# Reading a minibinder interface on a DUF4265 protein

The target, a bacterial DUF4265 domain-containing protein: MAREPFRLIVRRFGAARHNRGVSETRSTNRIVQVCFPLEQVGGWPPVTQEEIACNEIAPGQYRLKAIPFYARAVARDDVVKAEMRQGKLVYTEVADRSEAATVRAIVYEPARVPEVRKALGFLGCDTAVNELGKLVAIHVPSFVPYGPVRDYLETQARSGLLGYEASCLMHTV

The starting design, a 64-residue helical minibinder: SAALFDKNLELFEDDPKSFVELAAFYLDKVSAAIAESIKEYLEKIAKDNPDLAPRAEEVLKKIQ

Predicted structure:
């Protein structure tokens, strides 16, 4: 059951001196936003799409550079295909998997988010937190065993600190 | 890679005590890819923090 606070994000894109659509053409970092359409079930997630920062690595192919908060079956460092639709790059499929996992957690006491991030960081994960400070997106690199990460999260869930779910595992996708 | 984990050590710059206690609980469950980095950081904690040294050294011995 999703109890995440409504998340209305003002995204600040690196090339997003957005007014007039004229970005700095010298922005050669090649960061682009790829739109991931989202299926809402029971009001979750609170948005219909997620834009994820990517690098274009070949024509029509984009490597994710941020940890997905909502998009399922993708992980940071995956290569995805996307097509231009109505002025947006829209995700179509995974081209190459990084073999990383993506997990997300809602930490019911936001003041304890740093504690959760430290434990996951010790285990080898990377994390990002949404603007409201309660949703933690978790990147589990392929060299990090998933079992200990799951065991940590399960222990914290049983204590009532957080709820979590995996959104991308090799076995489930 | 080990490079990602080395960045994670920054989470503990002001909190070496939490690192020692996480190591006491989890060091035998981490990947071999980061275990050596963890051991090295525990050694630095022991050198830089006399109050934590006995505990850090105890943790290091359990893993050998």
């Amino acid at each position: 059951m999703a109890r995440e606070p409504f998340r209305l994000i003002v995204r600040r894109f690196g090339a997003a001196r957005h007014n007039r659509g004229v970005s700095e053409t010298r922005s050669t970092n090649r960061i682009v936003q790829v739109c991931f359409p989202l299926e809402q079930v029971g009001g979750w997630p609170p948005v219909t799409q997620e834009e994820i920062a990517c690098n274009e690595i070949a024509p029509g192919q984009y490597r994710l550079k941020a940890i997905p908060f909502y998009a399922r079956a993708v992980a940071r460092d995956d290569v995805v295909k996307a097509e231009m639709r109505q002025g947006k790059l829209v995700y179509t499929e995974v081209a190459d998997r990084s073999e990383a996992a993506t997990v997300r957690a809602i930490v019911y006491e936001p003041a304890r988010v740093p504690e959760v991030r430290k434990a996951l960081g010790f285990l080898g994960c990377d994390t990002a937190v949404n603007e409201l400070g309660k949703l933690v997106a978790i990147h589990v690199p392929s060299f990090v065993p998933y079992g200990p990460v799951r065991d940590y999260l399960e222990t914290q869930a049983r204590s009532g600190l957080l709820g979590y779910e995996a959104s991308c595992l090799m076995h489930t996708v | 890679s080990a490079a990602l984990f080395d960045k994670n050590l920054e989470l503990f710059e002001d909190d070496p005590k939490s690192f020692v206690e996480l190591a006491a609980f989890y060091l035998d469950k981490v990947s071999a890819a980061i275990a050596e980095s963890i051991k090295e950081y525990l050694e630095k904690i022991a050198k830089d923090n006399p109050d934590l040294a006995p505990r850090a050294e105890e943790v290091l011995k359990k893993i050998q």

The site centres on a target helix carrying K118, A119, G121, F122 and L123, followed by a loop at G124 and C125. Nearby lie the target's F143 and P145 in another loop, and P148 and Y152 in another helix. All structures and outcomes here are computed predictions, not measurements.

Every mutation is in the binder. Each mutant is built on, and compared with, the current lead, which at first is the starting design.

## Helix 2 and the target's F122

Q: What does Y26F, in the binder's second helix, do?

A: It ranks far lower. Y26 rests on the target's F122 and L123, and F26 keeps both while also reaching Y152. The mutation removes only a hydroxyl group, and the contacts do not explain so large a drop.

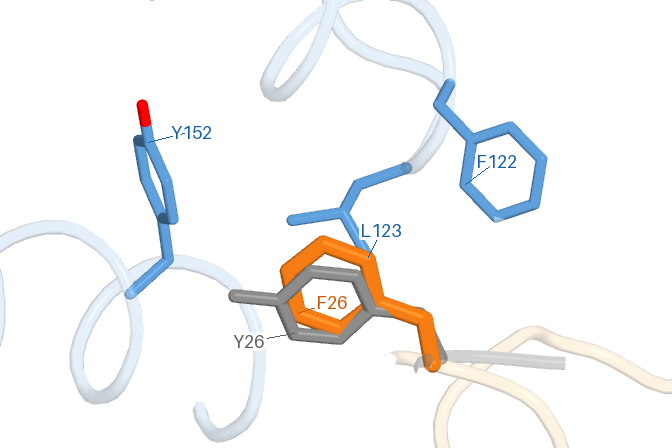
Y26F beside the target's F122, L123 and Y152, with the old side chain gray, the new one orange and target residues blue. In every panel, a dashed line is a polar contact in that particular model; the text goes by what most predictions agree on, which may be fewer bonds.

Q: How does A23F+Y26L, both in helix 2, fare?

A: The modelled interface deteriorates sharply, and the binder can no longer be placed reliably. In the lead, both positions touch the target's F122. A ring may crowd the space that alanine fills, while leucine gives up an aromatic surface, but their effects cannot be separated.

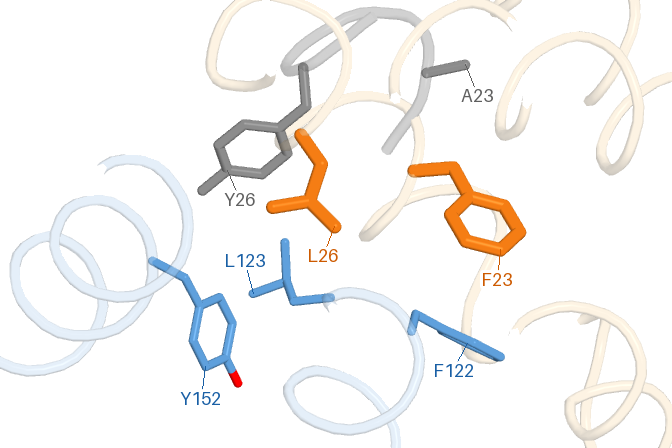
A23F+Y26L with the target's F122, L123 and Y152.

Q: What about L22F+Y26R, in the same helix?

A: This is a large predicted loss, with no dependable binding arrangement. L22 lies against the target's A119 and F122, and Y26 against F122 and L123. Extra bulk at one position or a charge at the other could disturb this nonpolar patch.

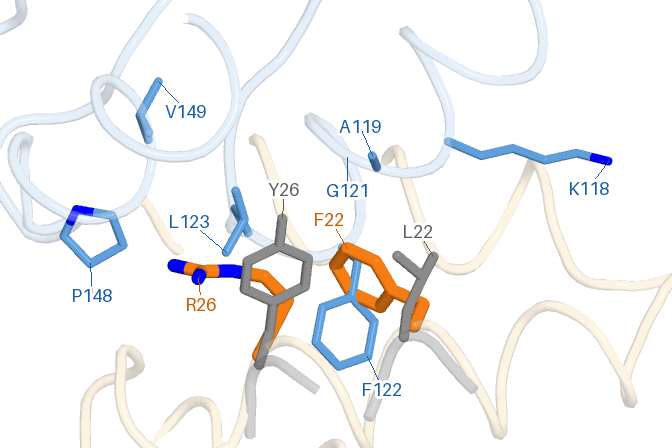
L22F+Y26R, overlaid on the lead's pose, near the target's A119, F122 and L123.

## Helix 1, the loops and their neighbours

Q: What follows from L11F+S31Y, in helix 1 and the loop after helix 2?

A: The mutant comes out far behind in the prediction, and its position on the target becomes uncertain. The lead's L11 leans on the target's K118, and S31 on P145. Both replacements are bulkier, so crowding is plausible at either site.

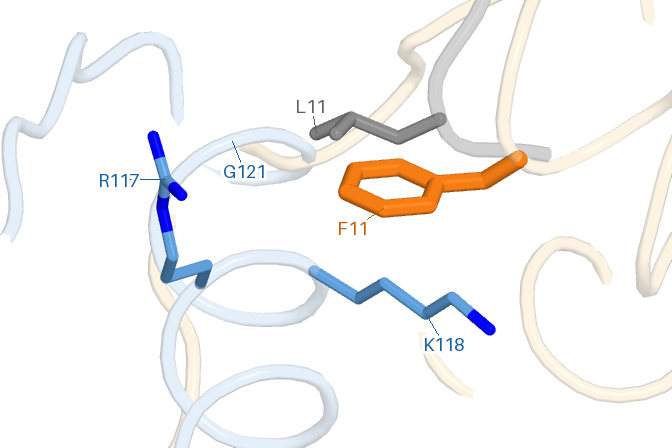
L11F, overlaid on the lead's pose, with the target's R117, K118 and G121.

Q: How does F5Y+N8F, both in helix 1, compare?

A: It ranks lower. N8 hydrogen-bonds to the backbone of the target's G121 and C125, which a phenylalanine side chain cannot do. The binder shifts: F8 lands on the target's F122, while Y5 has no lasting contact, L11 leaves K118 and V30 leaves F122. The binder's K7 now meets G121 and bonds to the backbone of G124 and C125, apparently without making up the difference.

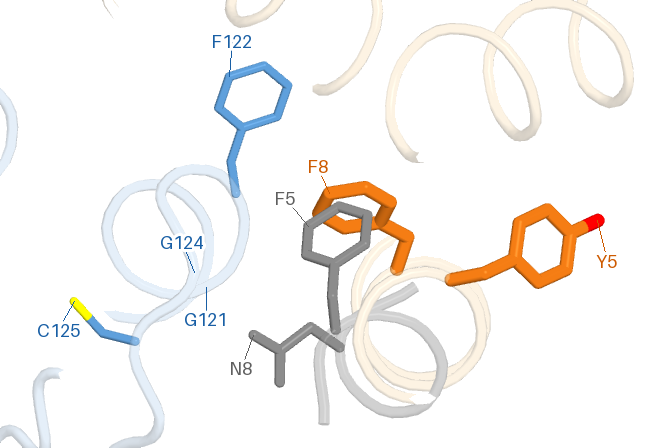
F5Y+N8F near the target's G121, F122, G124 and C125.

Q: What happens with D15A, in the loop after helix 1?

A: Predicted binding is greatly reduced, and no trustworthy pose emerges. D15 forms a salt bridge with the target's K118, which alanine's methyl group cannot supply. Since this mutation comes alone, the charge pair is a good candidate for an anchor, though aspartate may also help shape the loop.

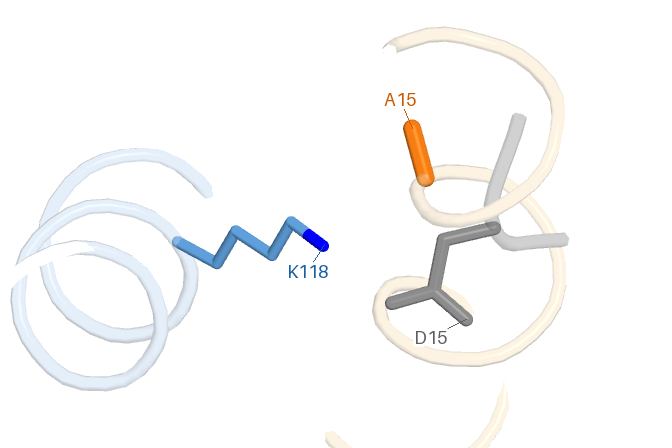
D15A, overlaid on the lead's pose, with the target's K118.

Q: And A23K, in helix 2?

A: It ranks far lower, leaving the binder without a convincing placement. A23 sits against the target's F122, where a long, charged lysine probably finds neither room nor enough water. Together with the mutant containing A23F, this suggests a position suited to a small side chain.

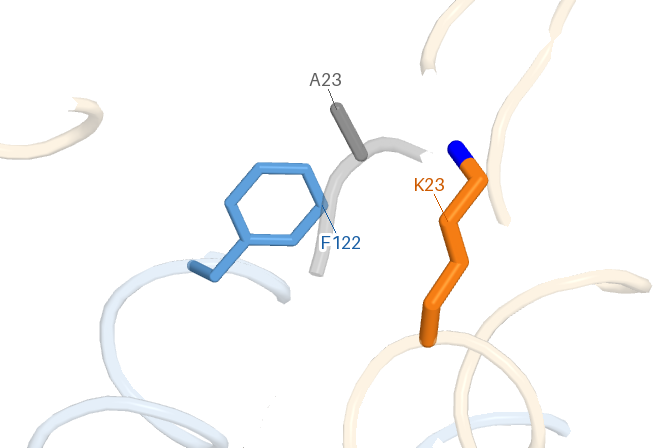
A23K, overlaid on the lead's pose, with the target's F122.

Q: What is the effect of K29I+I34T, in the loop after helix 2 and in helix 3?

A: The result is a large predicted loss, and the docking is uncertain. K29 touches the target's P148, while I34 only grazes F122, L123, G124 and F143. A branched isoleucine might strain the loop, or threonine might weaken the binder's nonpolar packing; this pair cannot tell us which.

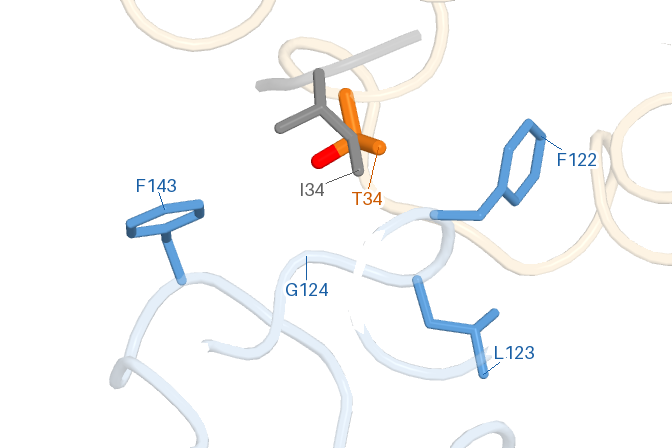
I34T, overlaid on the lead's pose, near the target's F122, L123, G124 and F143.

Q: What does L4S, early in helix 1, do?

A: It comes out ahead in the prediction and becomes the current lead. Neither leucine nor serine holds a consistent contact with the target here, so contacts offer no direct explanation. A small polar residue may simply suit the edge of the interface better.

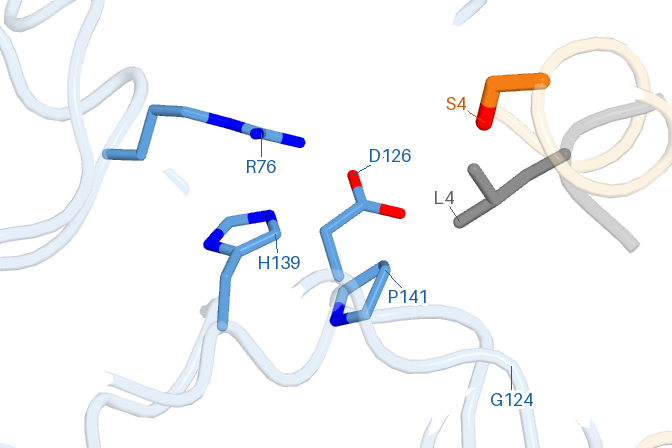
L4S with the target's R76, G124, D126, H139 and P141.

## Helix 2 and the turn into helix 3

Q: How does F25E+Y26F, in helix 2, fare on the lead carrying L4S?

A: The modelled interface improves, and both mutations join the current lead. Position 25 has no regular target contact before or after. F26 keeps the target's F122 and L123 but loses Y152, which Y26 touches in the L4S design. Glutamate may suit a position away from the target better than an oily ring does. However, Y26F alone ranks far lower on the starting design, so context seems to matter, and neither mutation can take sole credit.

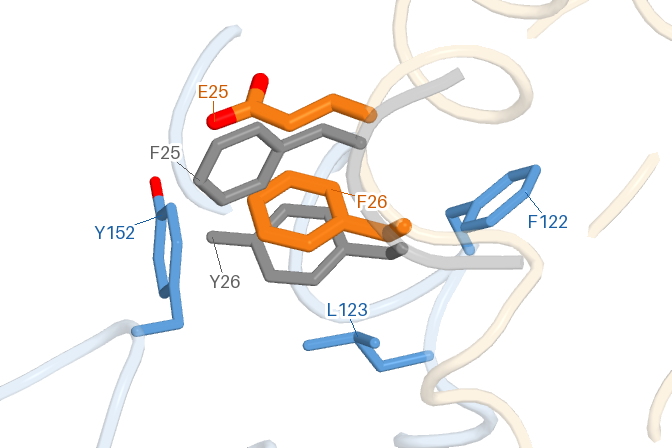
F25E+Y26F with the target's F122, L123 and Y152.

Q: What comes of S31M, in the loop after helix 2?

A: Predicted binding is much reduced, with no reliable model of the complex. S31 sits against the target's P145. Methionine, like the tyrosine tried earlier, is much larger and may not fit there, or may upset the turn.

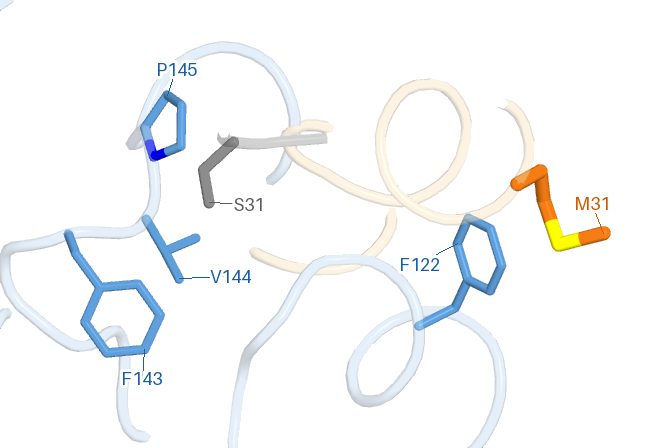
S31M, overlaid on the lead's pose, near the target's F143, V144 and P145.

Q: How does L22M, in helix 2, compare?

A: The mutant ranks lower. M22 touches the same target residues as L22 does: K118, A119 and F122. With the partners unchanged, the cause may be fit, with branched leucine filling the space more snugly than flexible methionine.

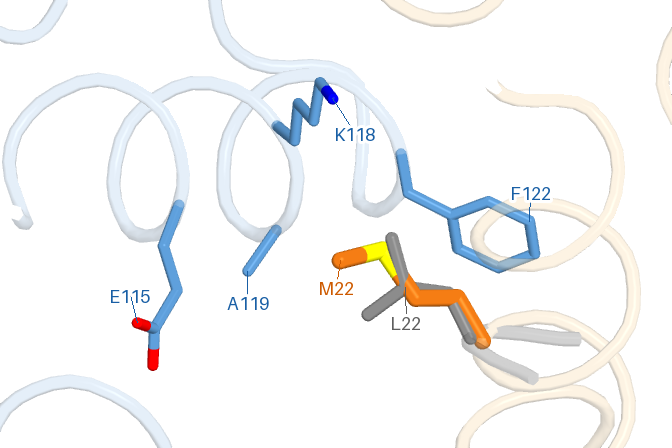
L22M with the target's E115, K118, A119 and F122.

Q: What about A33I, in helix 3?

A: Predicted binding is essentially unchanged, so the lead keeps A33. Both side chains rest on the target's F143. There appears to be room for a larger nonpolar group, but no reward for it.

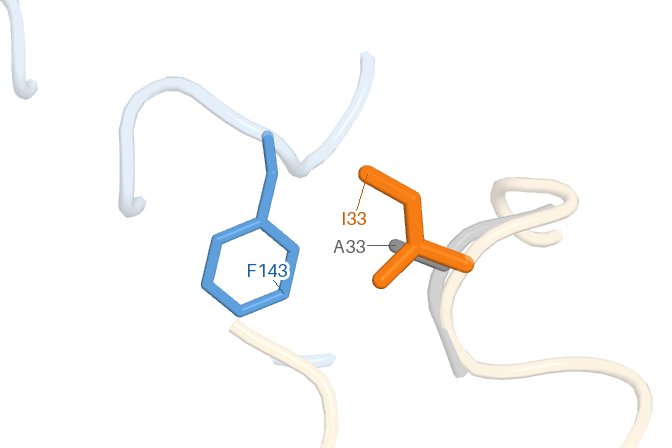
A33I beside the target's F143.

## Around the target's G121 to C125

Q: What does N8D+A23L, in helices 1 and 2, do?

A: It falls far behind in the prediction, and the binder has no well-defined position. Aspartate lacks the amide hydrogen-bond donor that N8 can offer the backbone of the target's G121 and C125. Leucine adds bulk where A23 meets the target's F122. Either could be responsible, and both fit earlier results at these positions.

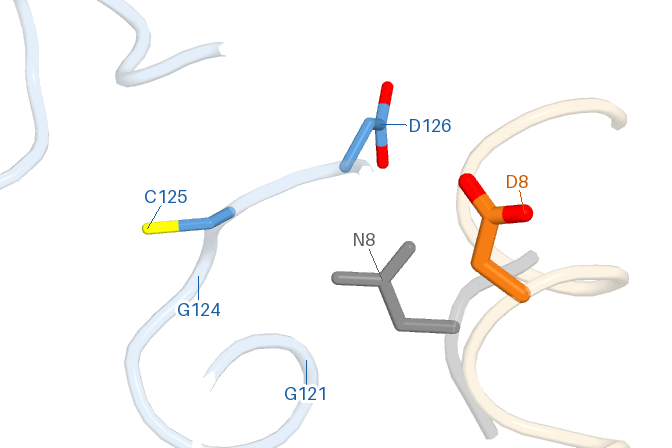
N8D, overlaid on the lead's pose, with the target's G121, G124, C125 and D126.

Q: What follows from L27M, just past helix 2?

A: It ranks about level with the lead and is not kept. L27 only brushes the target's F122, and M27 makes no persistent contact. The binder's A2 and S31 pick up the target's F143 while S31 leaves P145, so this edge seems able to rearrange at little cost.

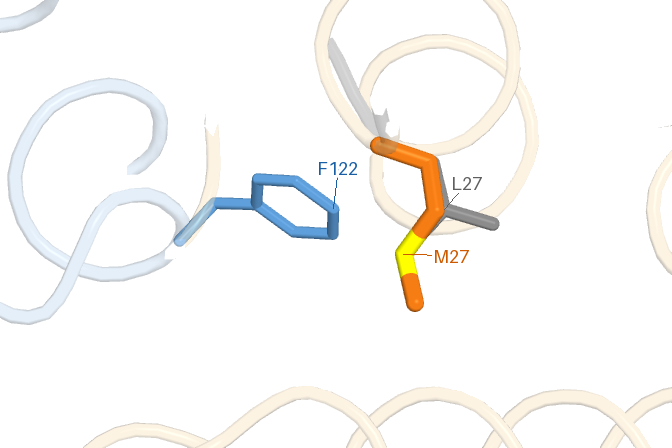
L27M near the target's F122.

Q: And V30R, in the same loop?

A: The modelled interface deteriorates greatly. V30 nestles against the target's F122 and L123, whereas R30 keeps no stable hold on the target. The likely cause is the exchange of a compact hydrophobic group for a long, charged one that favors water.

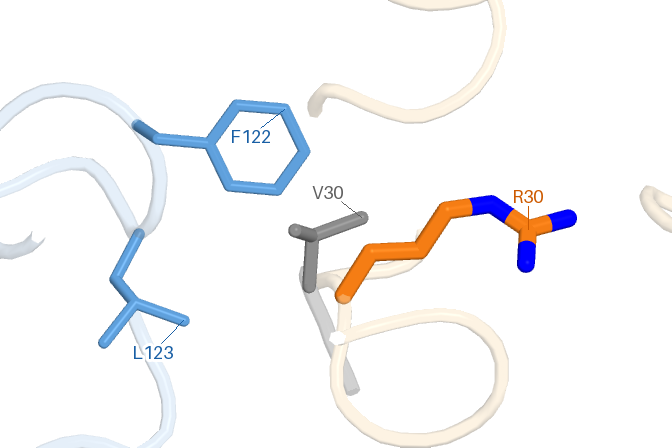
V30R with the target's F122 and L123.

Q: How does K17Q+F26Y, in helix 2, fare?

A: The prediction is about the same, and the lead stays as it is. Position 17 stays clear of the target with either residue. Y26 retains the target's F122 and L123 and regains Y152. Unless the mutations offset each other, either ring serves in this background, and touching Y152 brings no evident benefit.

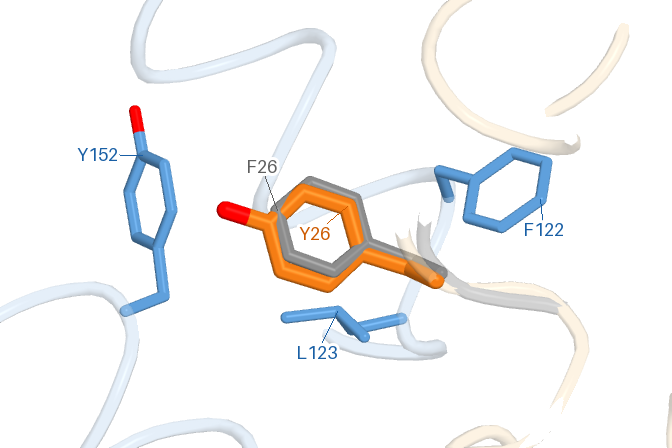
F26Y with the target's F122, L123 and Y152.

Q: What does F5Y, in helix 1, do on its own?

A: Predicted binding hardly moves, and F5 is retained. Y5 keeps the contacts with the target's F122 and G124 and adds a hydrogen bond to the F122 backbone, while the binder's A33 loses the target's F143. This points to N8F as the likelier cause of the loss with F5Y+N8F, although the backgrounds differ.

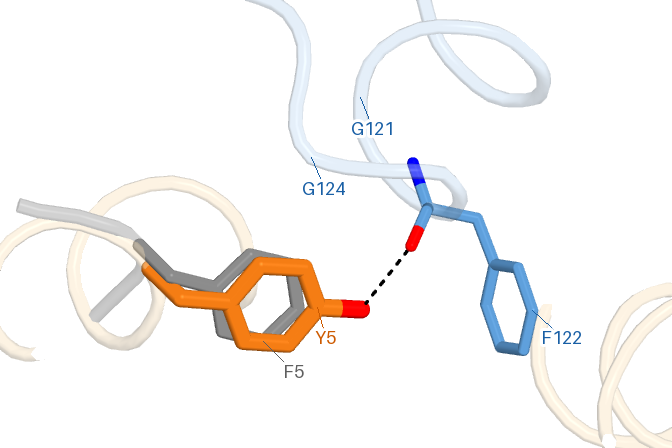
F5Y with the target's G121, F122 and G124.

## What this target wants

The best design carries L4S+F25E+Y26F. It ranks far higher than the start, and its interface is predicted with confidence.

Its sequence: SAASFDKNLELFEDDPKSFVELAAEFLDKVSAAIAESIKEYLEKIAKDNPDLAPRAEEVLKKIQ

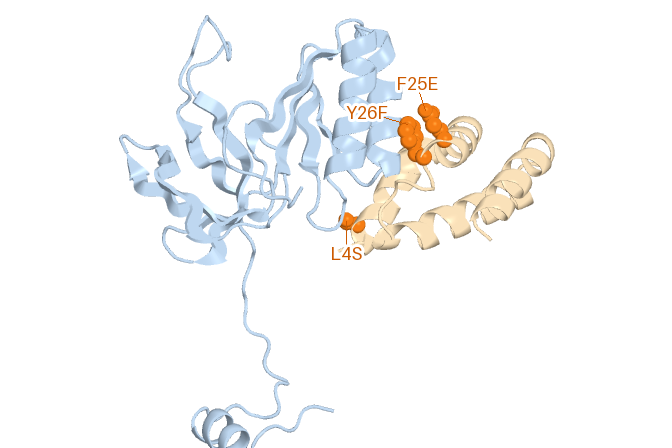
The final complex, with the target pale blue, the binder pale orange and the side chains that differ from the start as orange spheres.

The predictions favor a close nonpolar collar around the target's F122, formed by the binder's F5, F19, L22, A23, F26, V30 and I38. They prefer leucine to methionine at 22, a small residue at 23 and a compact hydrophobic one at 30. An aromatic ring suits 5 and 26, with the choice of ring at 26 depending on context. F19 and I38 remain untested.

Polar contacts flank this collar. The models favor keeping the binder's D15 paired with the target's K118, supported by L11 and F12. They also favor N8 against the backbone of the target's G121 and C125, though that evidence comes only from double mutants. Near the target's P145, a small serine is preferred at binder position 31.

The predictions argue against long, charged side chains at 23 or 30, extra bulk at 23 or 31, and removing the acid at 15. Added contacts alone do not ensure a predicted gain. Both advances include replacing a hydrophobic residue that has no lasting target contact with a polar one, so such positions deserve attention too.